Reading a nanobody interface, residue by residue

The target is the bacterial UPF0225 protein ETU37_19980: MGEPCPCGSGGPYVACCDPLHDGGAAATAEALMRSRYAAYALDRTDYVFRTWHPRTRPDDLTSAPMTWLGLDVLRTEDGGPDDDTGVVEFVARYQGPRGVERVHEVSRFERRAGRWVYVDGVVS

The starting binder is a nanobody: EVQLVESGGGLVQPGRSLTLSCAASGFTVFTNRMGWYRQAPGKQRELVAAIFRFLIKYADSVKGRFTISRDNAKNSIYLQMNSLRPEDTALYYCAAGDGKGEFDYWGQGTQVTVSS

Predicted starting complex, target first:
Amino acid sequence: MGEPCPCGSGGPYVACCDPLHDGGAAATAEALMRSRYAAYALDRTDYVFRTWHPRTRPDDLTSAPMTWLGLDVLRTEDGGPDDDTGVVEFVARYQGPRGVERVHEVSRFERRAGRWVYVDGVVS
Amino acid sequence: EVQLVESGGGLVQPGRSLTLSCAASGFTVFTNRMGWYRQAPGKQRELVAAIFRFLIKYADSVKGRFTISRDNAKNSIYLQMNSLRPEDTALYYCAAGDGKGEFDYWGQGTQVTVSS
């Protein structure tokens, strides 16, 4: 069946995020968000940066080696195939130095030249 | 007011370890670029490690020996320094800025001295 996709979609990686990591366009903001999580989990720093809005993208960094423990998408607002902006709220969990840690973010996405990119987010 | 307070420096023998801490106030460490810099006498200040969200950078001279980490609940970053060498002797600074690579805020520094 193939290895499960790190994004938690329930499907195998090769049928979920792998096509996006190989150059396909995410159809929705949620699909982009999930593919970015999977890229972090698989140390695909190139994908993380090329899907980051140029205005907000950090420079001169690489993904940290981390043990990712799961992703829950809580809601979306817009971000569909015909939208130009979208919002995805999620919780991601990882192994921190003092135990399991989480990030809860309301992330904003924009479509640029037909492709979704991450802009920024509010963390709580 | 933004403040960065370093601690954990000291005198250690070569080959030993130290952990530096930097407690931040007035902003959130996760959403800002944080870094450790060091300056030895007569040398320019140099980046040791940086962290922003889940992205990191290390100077080549410390890769494999030093680890930057973050504790969001304590609003702090750390530098675990293993296999210390005399050339690691320096005043170590915590720094903060936005995600674009410039650092606007600096701590007072904590001295690390590695000698027998």
């Amino acid at each position: 069946m193939g290895e499960p996709c790190p994004c938690g979609s329930g499907g195998p990686y090769v049928a979920c995020c792998d096509p996006l990591h190989d150059g396909g366009a995410a159809a929705t903001a949620e699909a982009l968000m999930r593919s970015r999580y999977a890229a972090y989990a698989l140390d695909r720093t190139d994908y993380v940066f090329r899907t980051w809005h140029p205005r907000t993208r950090p420079d001169d960094l690489t993904s940290a080696p981390m043990t990712w423990l799961g992703l829950d998408v809580l809601r979306t607002e817009d971000g569909g195939p015909d939208d130009d902006t979208g919002v995805v709220e999620f919780v991601a969990r990882y192994q921190g130095p003092r135990g399991v840690e989480r990030v809860h973010e309301v992330s904003r996405f924009e479509r640029r030249a037909g492709r979704w990119v991450y802009v920024d987010g509010v963390v709580s | 007011e933004v403040q960065l307070v370093e601690s954990g420096g000291g005198l250690v023998q070569p080959g030993r370890s130290l952990t530096l801490s930097c407690a931040a106030s007035g902003f959130t460490v996760f959403t800002n670029r944080m870094g450790w810099y060091r300056q030895a006498p007569g040398k320019q200040r140099e980046l040791v490690a940086a962290i922003f969200r889940f992205l990191i950078k290390y100077a080549d001279s410390v890769k494999g020996r030093f680890t930057i980490s973050r504790d969001n609940a304590k609003n702090s970053i750390y530098l675990q320094m293993n296999s210390l060498r005399p050339e690691d002797t320096a005043l170590y600074y915590c720094a903060a800025g936005d995600g674009k690579g410039e650092f606007d805020y600096w701590g007072q520094g904590t001295q690390v001295t590695v000698s027998s």

The binder's CDR2 loop lies at the center of the site. Its F54 sits among target Y40, M66, W68, Y94 and V103, its F52 and L55 rest against target W52 and L61, and its R53 pairs with target E105. CDR1 covers target V103 and V123, while CDR3 meets the target loop around T56.

Numbering runs sequentially along each chain and follows no antibody scheme. Every structure and binding outcome here is a prediction from modeling, not a measurement. Each candidate is compared with the baseline, the best design so far.

Q: How does F52Y affect affinity for the target?

A: It has no discernible predicted effect, so the baseline stays. Tyrosine lies against target W52, P58 and L61 just as phenylalanine does, and its hydroxyl gains no partner.

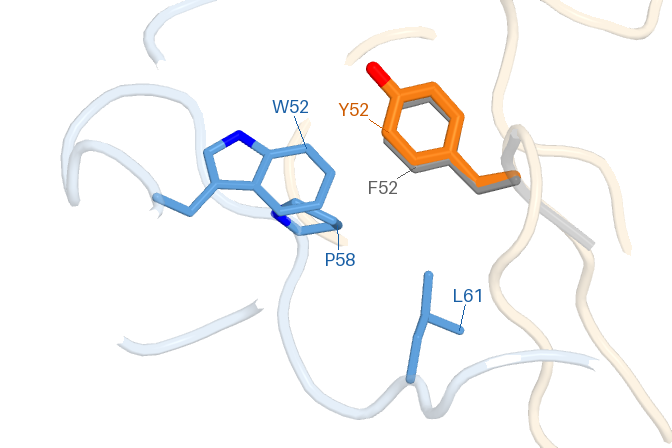
F52Y beside target W52, P58 and L61, with the old side chain gray, the new one orange and target residues blue. These views use one predicted model apiece and draw its polar contacts as dashes; the text follows the consensus of the predictions, so the two can differ.

Q: Will F54N let the binder engage more strongly?

A: No, it is predicted to engage less strongly. F54 fills a largely aromatic pocket and makes a backbone hydrogen bond with target A64. The asparagine variant cannot be placed reliably, but a small polar amide plausibly suits those greasy walls poorly.

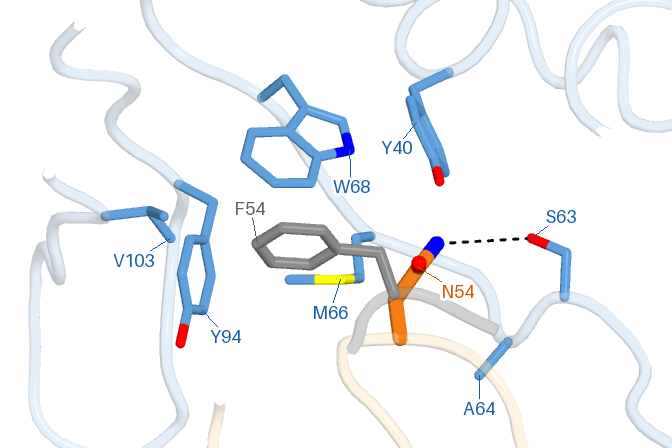
F54N with target residues including Y40, M66, W68 and Y94.

Q: What does F54Y mean for target engagement?

A: Probably weaker engagement, so F54 stays. The ring survives, suggesting that the pocket around target W68 handles the added hydroxyl badly, though this model is too uncertain to show how.

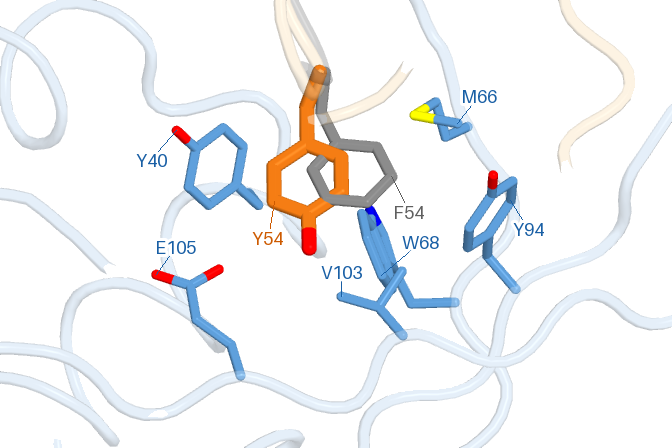
F54Y with target Y40, M66, W68, Y94, V103 and E105.

Q: What is the effect of G99S on affinity?

A: Predicted affinity increases, and G99S joins the baseline. This CDR3 glycine only grazes target P58 and D59, whereas serine hydrogen-bonds to the backbone of target T56, perhaps steadying the loop. Binder L55, K57 and K100 also gain packing, while binder R33 loses its bond to the target D59 backbone.

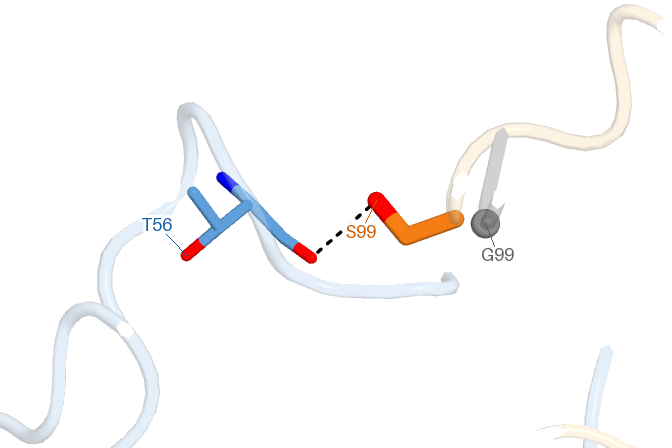
G99S beside target T56.

Q: With S99 in place, will F54Y strengthen engagement?

A: No, the prediction is weaker binding. Tyrosine keeps the backbone bond to target A64 and still touches Y40, M66 and W68, but loses Y94 and V103. The hydroxyl may prevent the ring from seating fully.

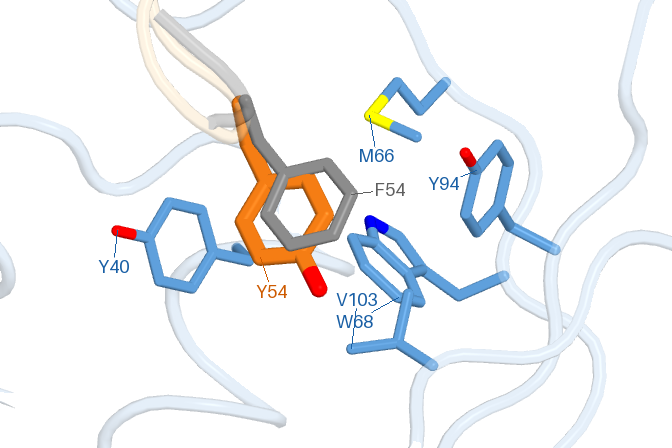
F54Y among target Y40, M66, W68, Y94 and V103.

Q: What should we expect from R53H/L55V?

A: Probably weaker engagement. Histidine keeps a hydrogen bond to target Y118 and leans on it and W52, but gives up arginine's salt bridge to E105 and bond to the G121 backbone. The shorter valine loses target P58. Either replacement could be responsible, and neither is kept.

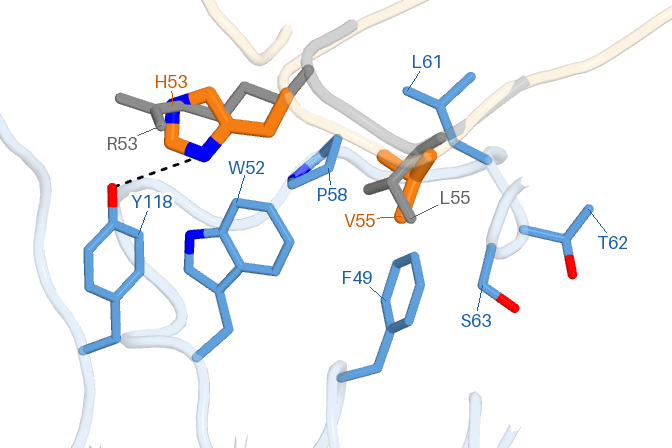
R53H/L55V with target residues including W52, P58 and Y118.

Q: How does F30I change affinity?

A: There is no discernible computed change, and F30 stays. In CDR1, isoleucine retains contact with target V123 but not V103, which suggests that reaching V103 from here matters little.

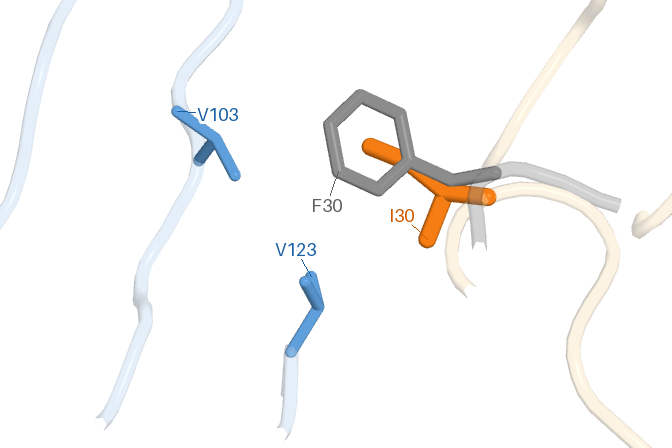
F30I beside target V103 and V123.

Q: Will R33K/F54Y give a stronger hold?

A: No, a weaker one is predicted. Binder R33 forms a salt bridge with target D60 and rests on L61, but lysine scarcely reaches either. Tyrosine loses target M66, Y94 and the A64 backbone bond. Since F54Y is unfavorable alone, the cost of R33K is unclear.

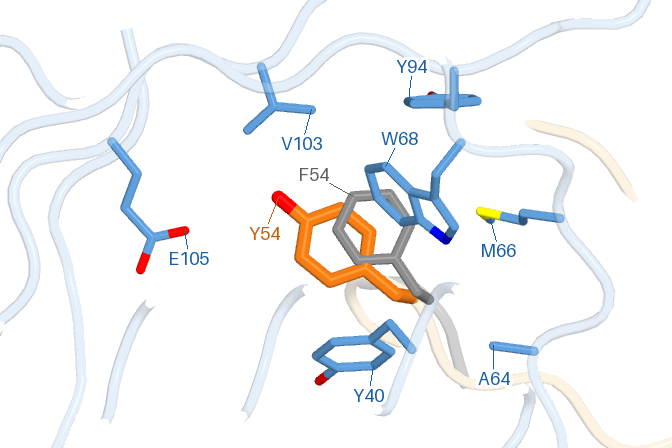
F54Y with target residues including Y40, A64, M66 and Y94.

Q: What is the consequence of L55Q?

A: Probably stronger engagement, and the baseline takes it up. Glutamine gives up leucine's contact with target F49 but still lies along W52, P58, L61, T62 and S63, and adds a hydrogen bond to Y40. This spot seems to reward a side chain that packs with its stem and bonds with its tip.

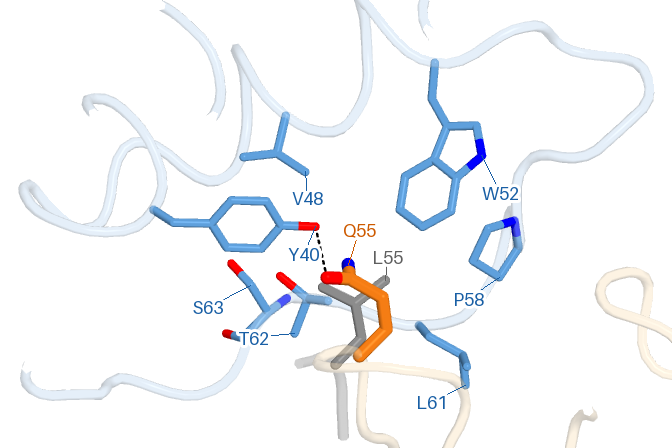
L55Q with target residues including Y40, W52, L61 and S63.

Q: What does T28I/R33M do to affinity?

A: Modeled affinity increases, and both replacements carry forward. Isoleucine reaches target V123, where threonine has no stable contact. Methionine keeps target L61 but gives up the D60 salt bridge, as does binder K57. Meanwhile, binder Q55 gains target F49 and a hydrogen bond to S63. Added nonpolar packing may help, but neither replacement can be credited alone.

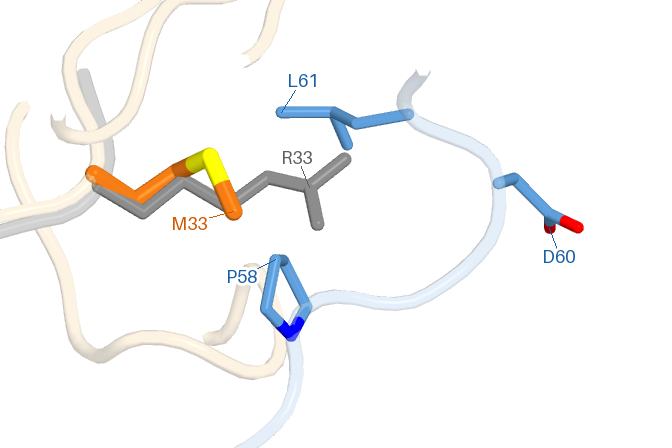
R33M beside target P58, D60 and L61.

Q: Will S99G make the binder engage more strongly?

A: No, far less strongly in the prediction. Restoring glycine removes the hydrogen bond to target T56. Binder R53 also loses its bond to target G121, and binder K100 its contact with target R55, so serine may support more than its own contact.

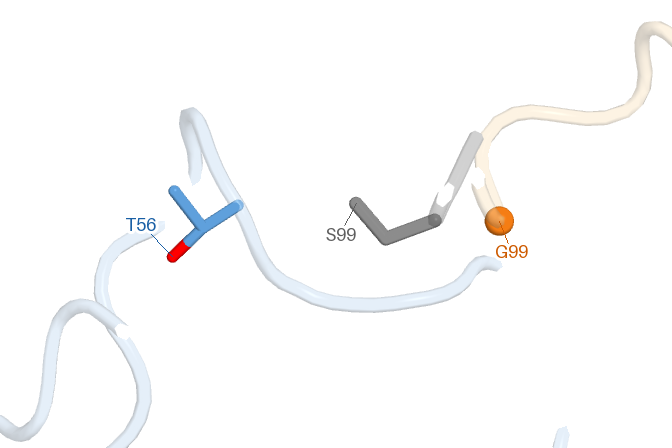
S99G beside target T56.

Q: How should S99N affect engagement?

A: It probably weakens it, so S99 stays. Asparagine bonds to the target T56 backbone just as serine does, so that contact does not explain the result. Serine's smaller size may matter.

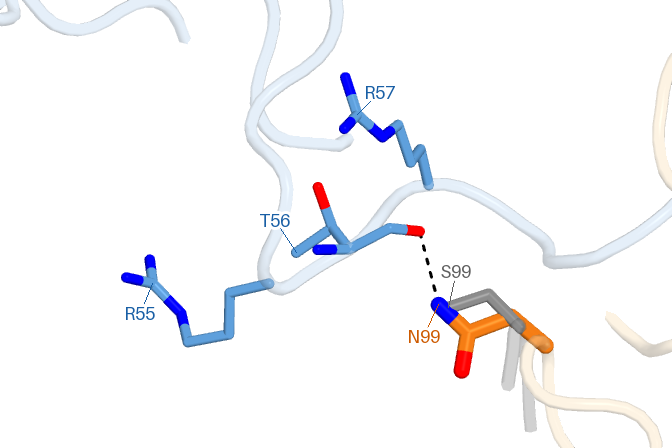
S99N beside target R55, T56 and R57.

Q: How does affinity respond to Q55I?

A: Predicted affinity decreases sharply. Isoleucine packs widely, against target Y40, F49, W52, L61, T62 and S63, but cannot make glutamine's hydrogen bonds to Y40 and S63. Nonpolar contact apparently does not compensate.

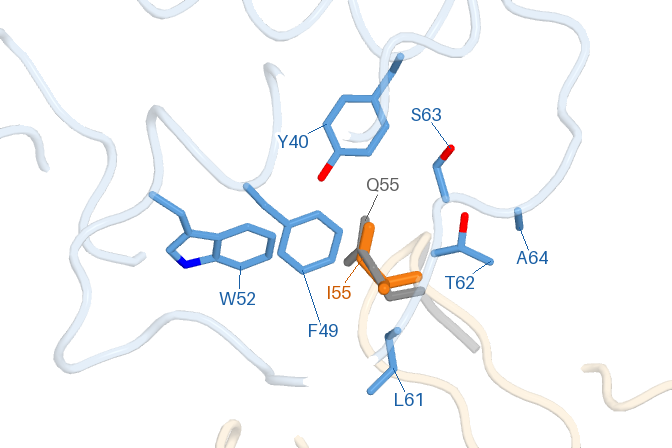
Q55I with target residues including Y40, F49, W52 and S63.

Q: Will I28Y/R53G tighten engagement?

A: No, it is predicted to be much weaker. Tyrosine loses isoleucine's contact with target V123, and glycine loses all of arginine's links to target W52, E105, Y118 and G121. Two patches change together, so their costs cannot be separated.

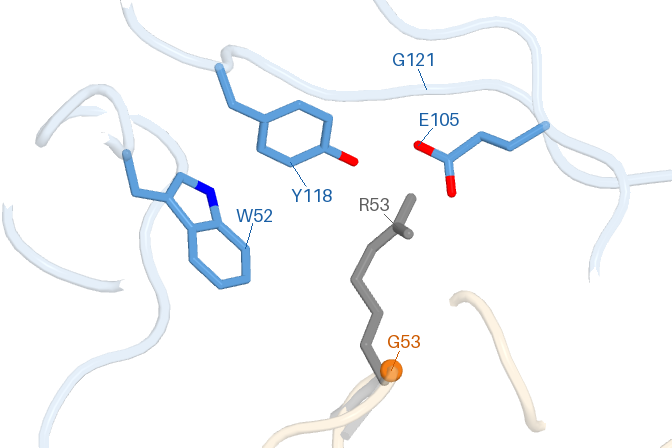
R53G with target W52, E105, Y118 and G121.

Q: What follows for engagement from F54V?

A: Probably much weaker engagement. Valine keeps target M66, W68, Y94 and the A64 backbone bond, and even touches Y40, so the list of partners does not explain the drop. A small branched side chain may fill the pocket less well than a flat ring.

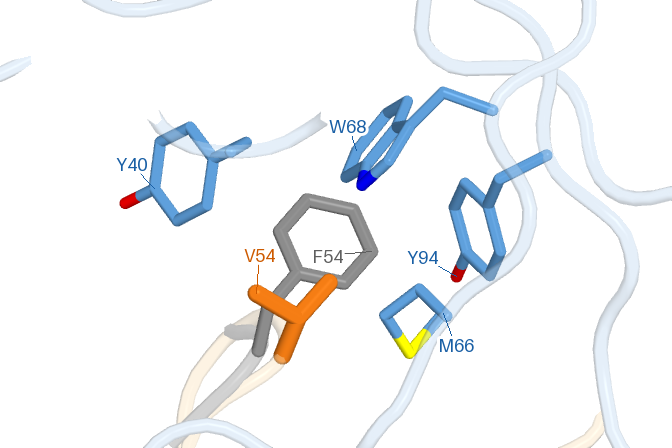
F54V among target Y40, M66, W68 and Y94.

Q: What effect does R53G/F54M have on affinity?

A: Computed affinity falls steeply. The candidate removes both the charge that pairs with target E105 and the ring beside target W68. Either loss could matter, and no dependable structure emerges to show the new contacts.

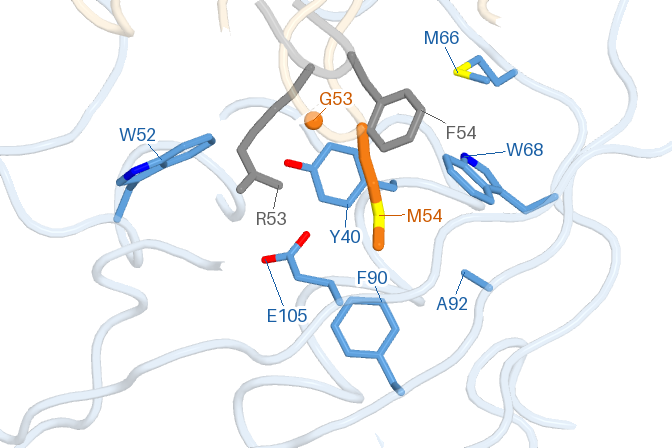
R53G/F54M with target residues including W52, M66, W68 and E105.

Q: Will K57M let the binder hold on more strongly?

A: No, about as strongly by prediction, and K57 stays. Methionine keeps target L61 and loses D60. Lysine makes no salt bridge in this baseline, which may be why its charge is dispensable.

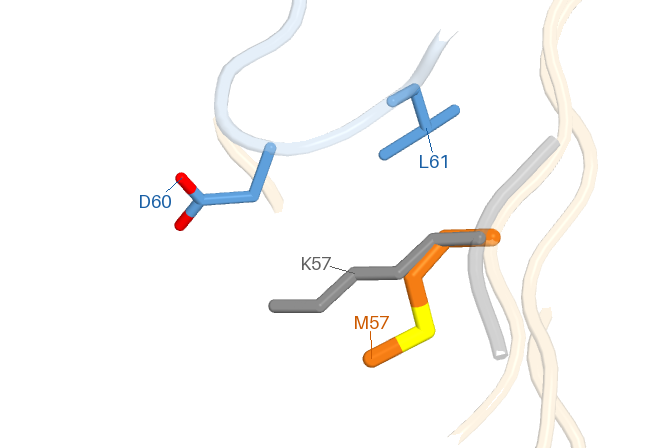
K57M beside target D60 and L61.

Q: What is the likely consequence of Q55G?

A: Probably far weaker engagement. Glycine has no side chain to bond with target Y40 and S63 or to lie against F49, W52, L61 and T62. That loss is a plausible cause, though the variant's placement is uncertain.

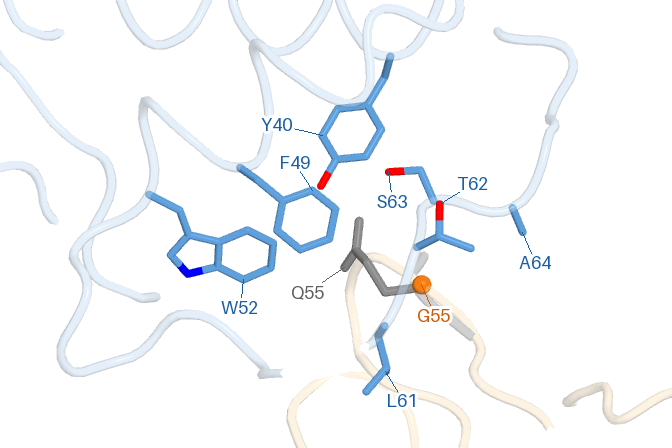
Q55G laid onto the earlier design's pose, with target residues including Y40, W52 and S63.

The best design overall carries T28I/R33M/L55Q/G99S. It is predicted to bind far better than the start, with a confidently modeled interface.

Its sequence is: EVQLVESGGGLVQPGRSLTLSCAASGFIVFTNMMGWYRQAPGKQRELVAAIFRFQIKYADSVKGRFTISRDNAKNSIYLQMNSLRPEDTALYYCAAGDSKGEFDYWGQGTQVTVSS

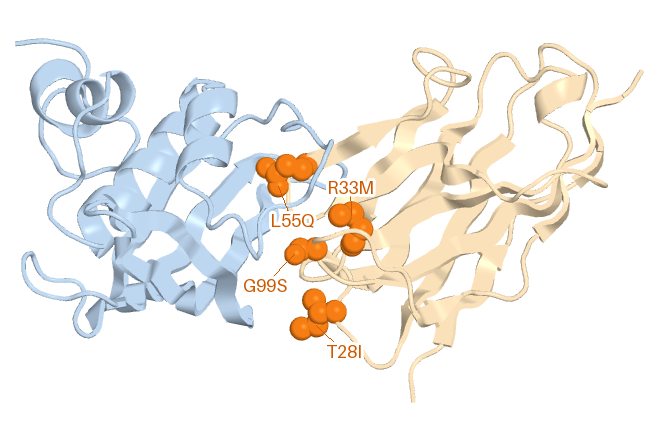
The final complex, with the target pale blue, the binder pale orange and side chains that differ from the start as orange spheres.

So what does this target want? In the binder's CDR2, the predictions favor phenylalanine at 54 for the pocket lined by target M66, W68 and Y94, and glutamine at 55 to combine packing with hydrogen bonds to target Y40 and S63. They also favor keeping arginine at 53, facing target E105 and Y118, although it is only ever replaced alongside another residue.

Around that core, they favor a small hydrogen-bonding serine at binder 99 for the target T56 backbone and, taken as a pair, nonpolar side chains at binder 28 and 33 against target V123 and L61. Binder positions 30, 52 and 57 each tolerate the one alternative tried. The predictions argue against shrinking the side chain at 54 or giving it a hydroxyl, removing the polar tip at 55, and putting either glycine or the larger asparagine at 99.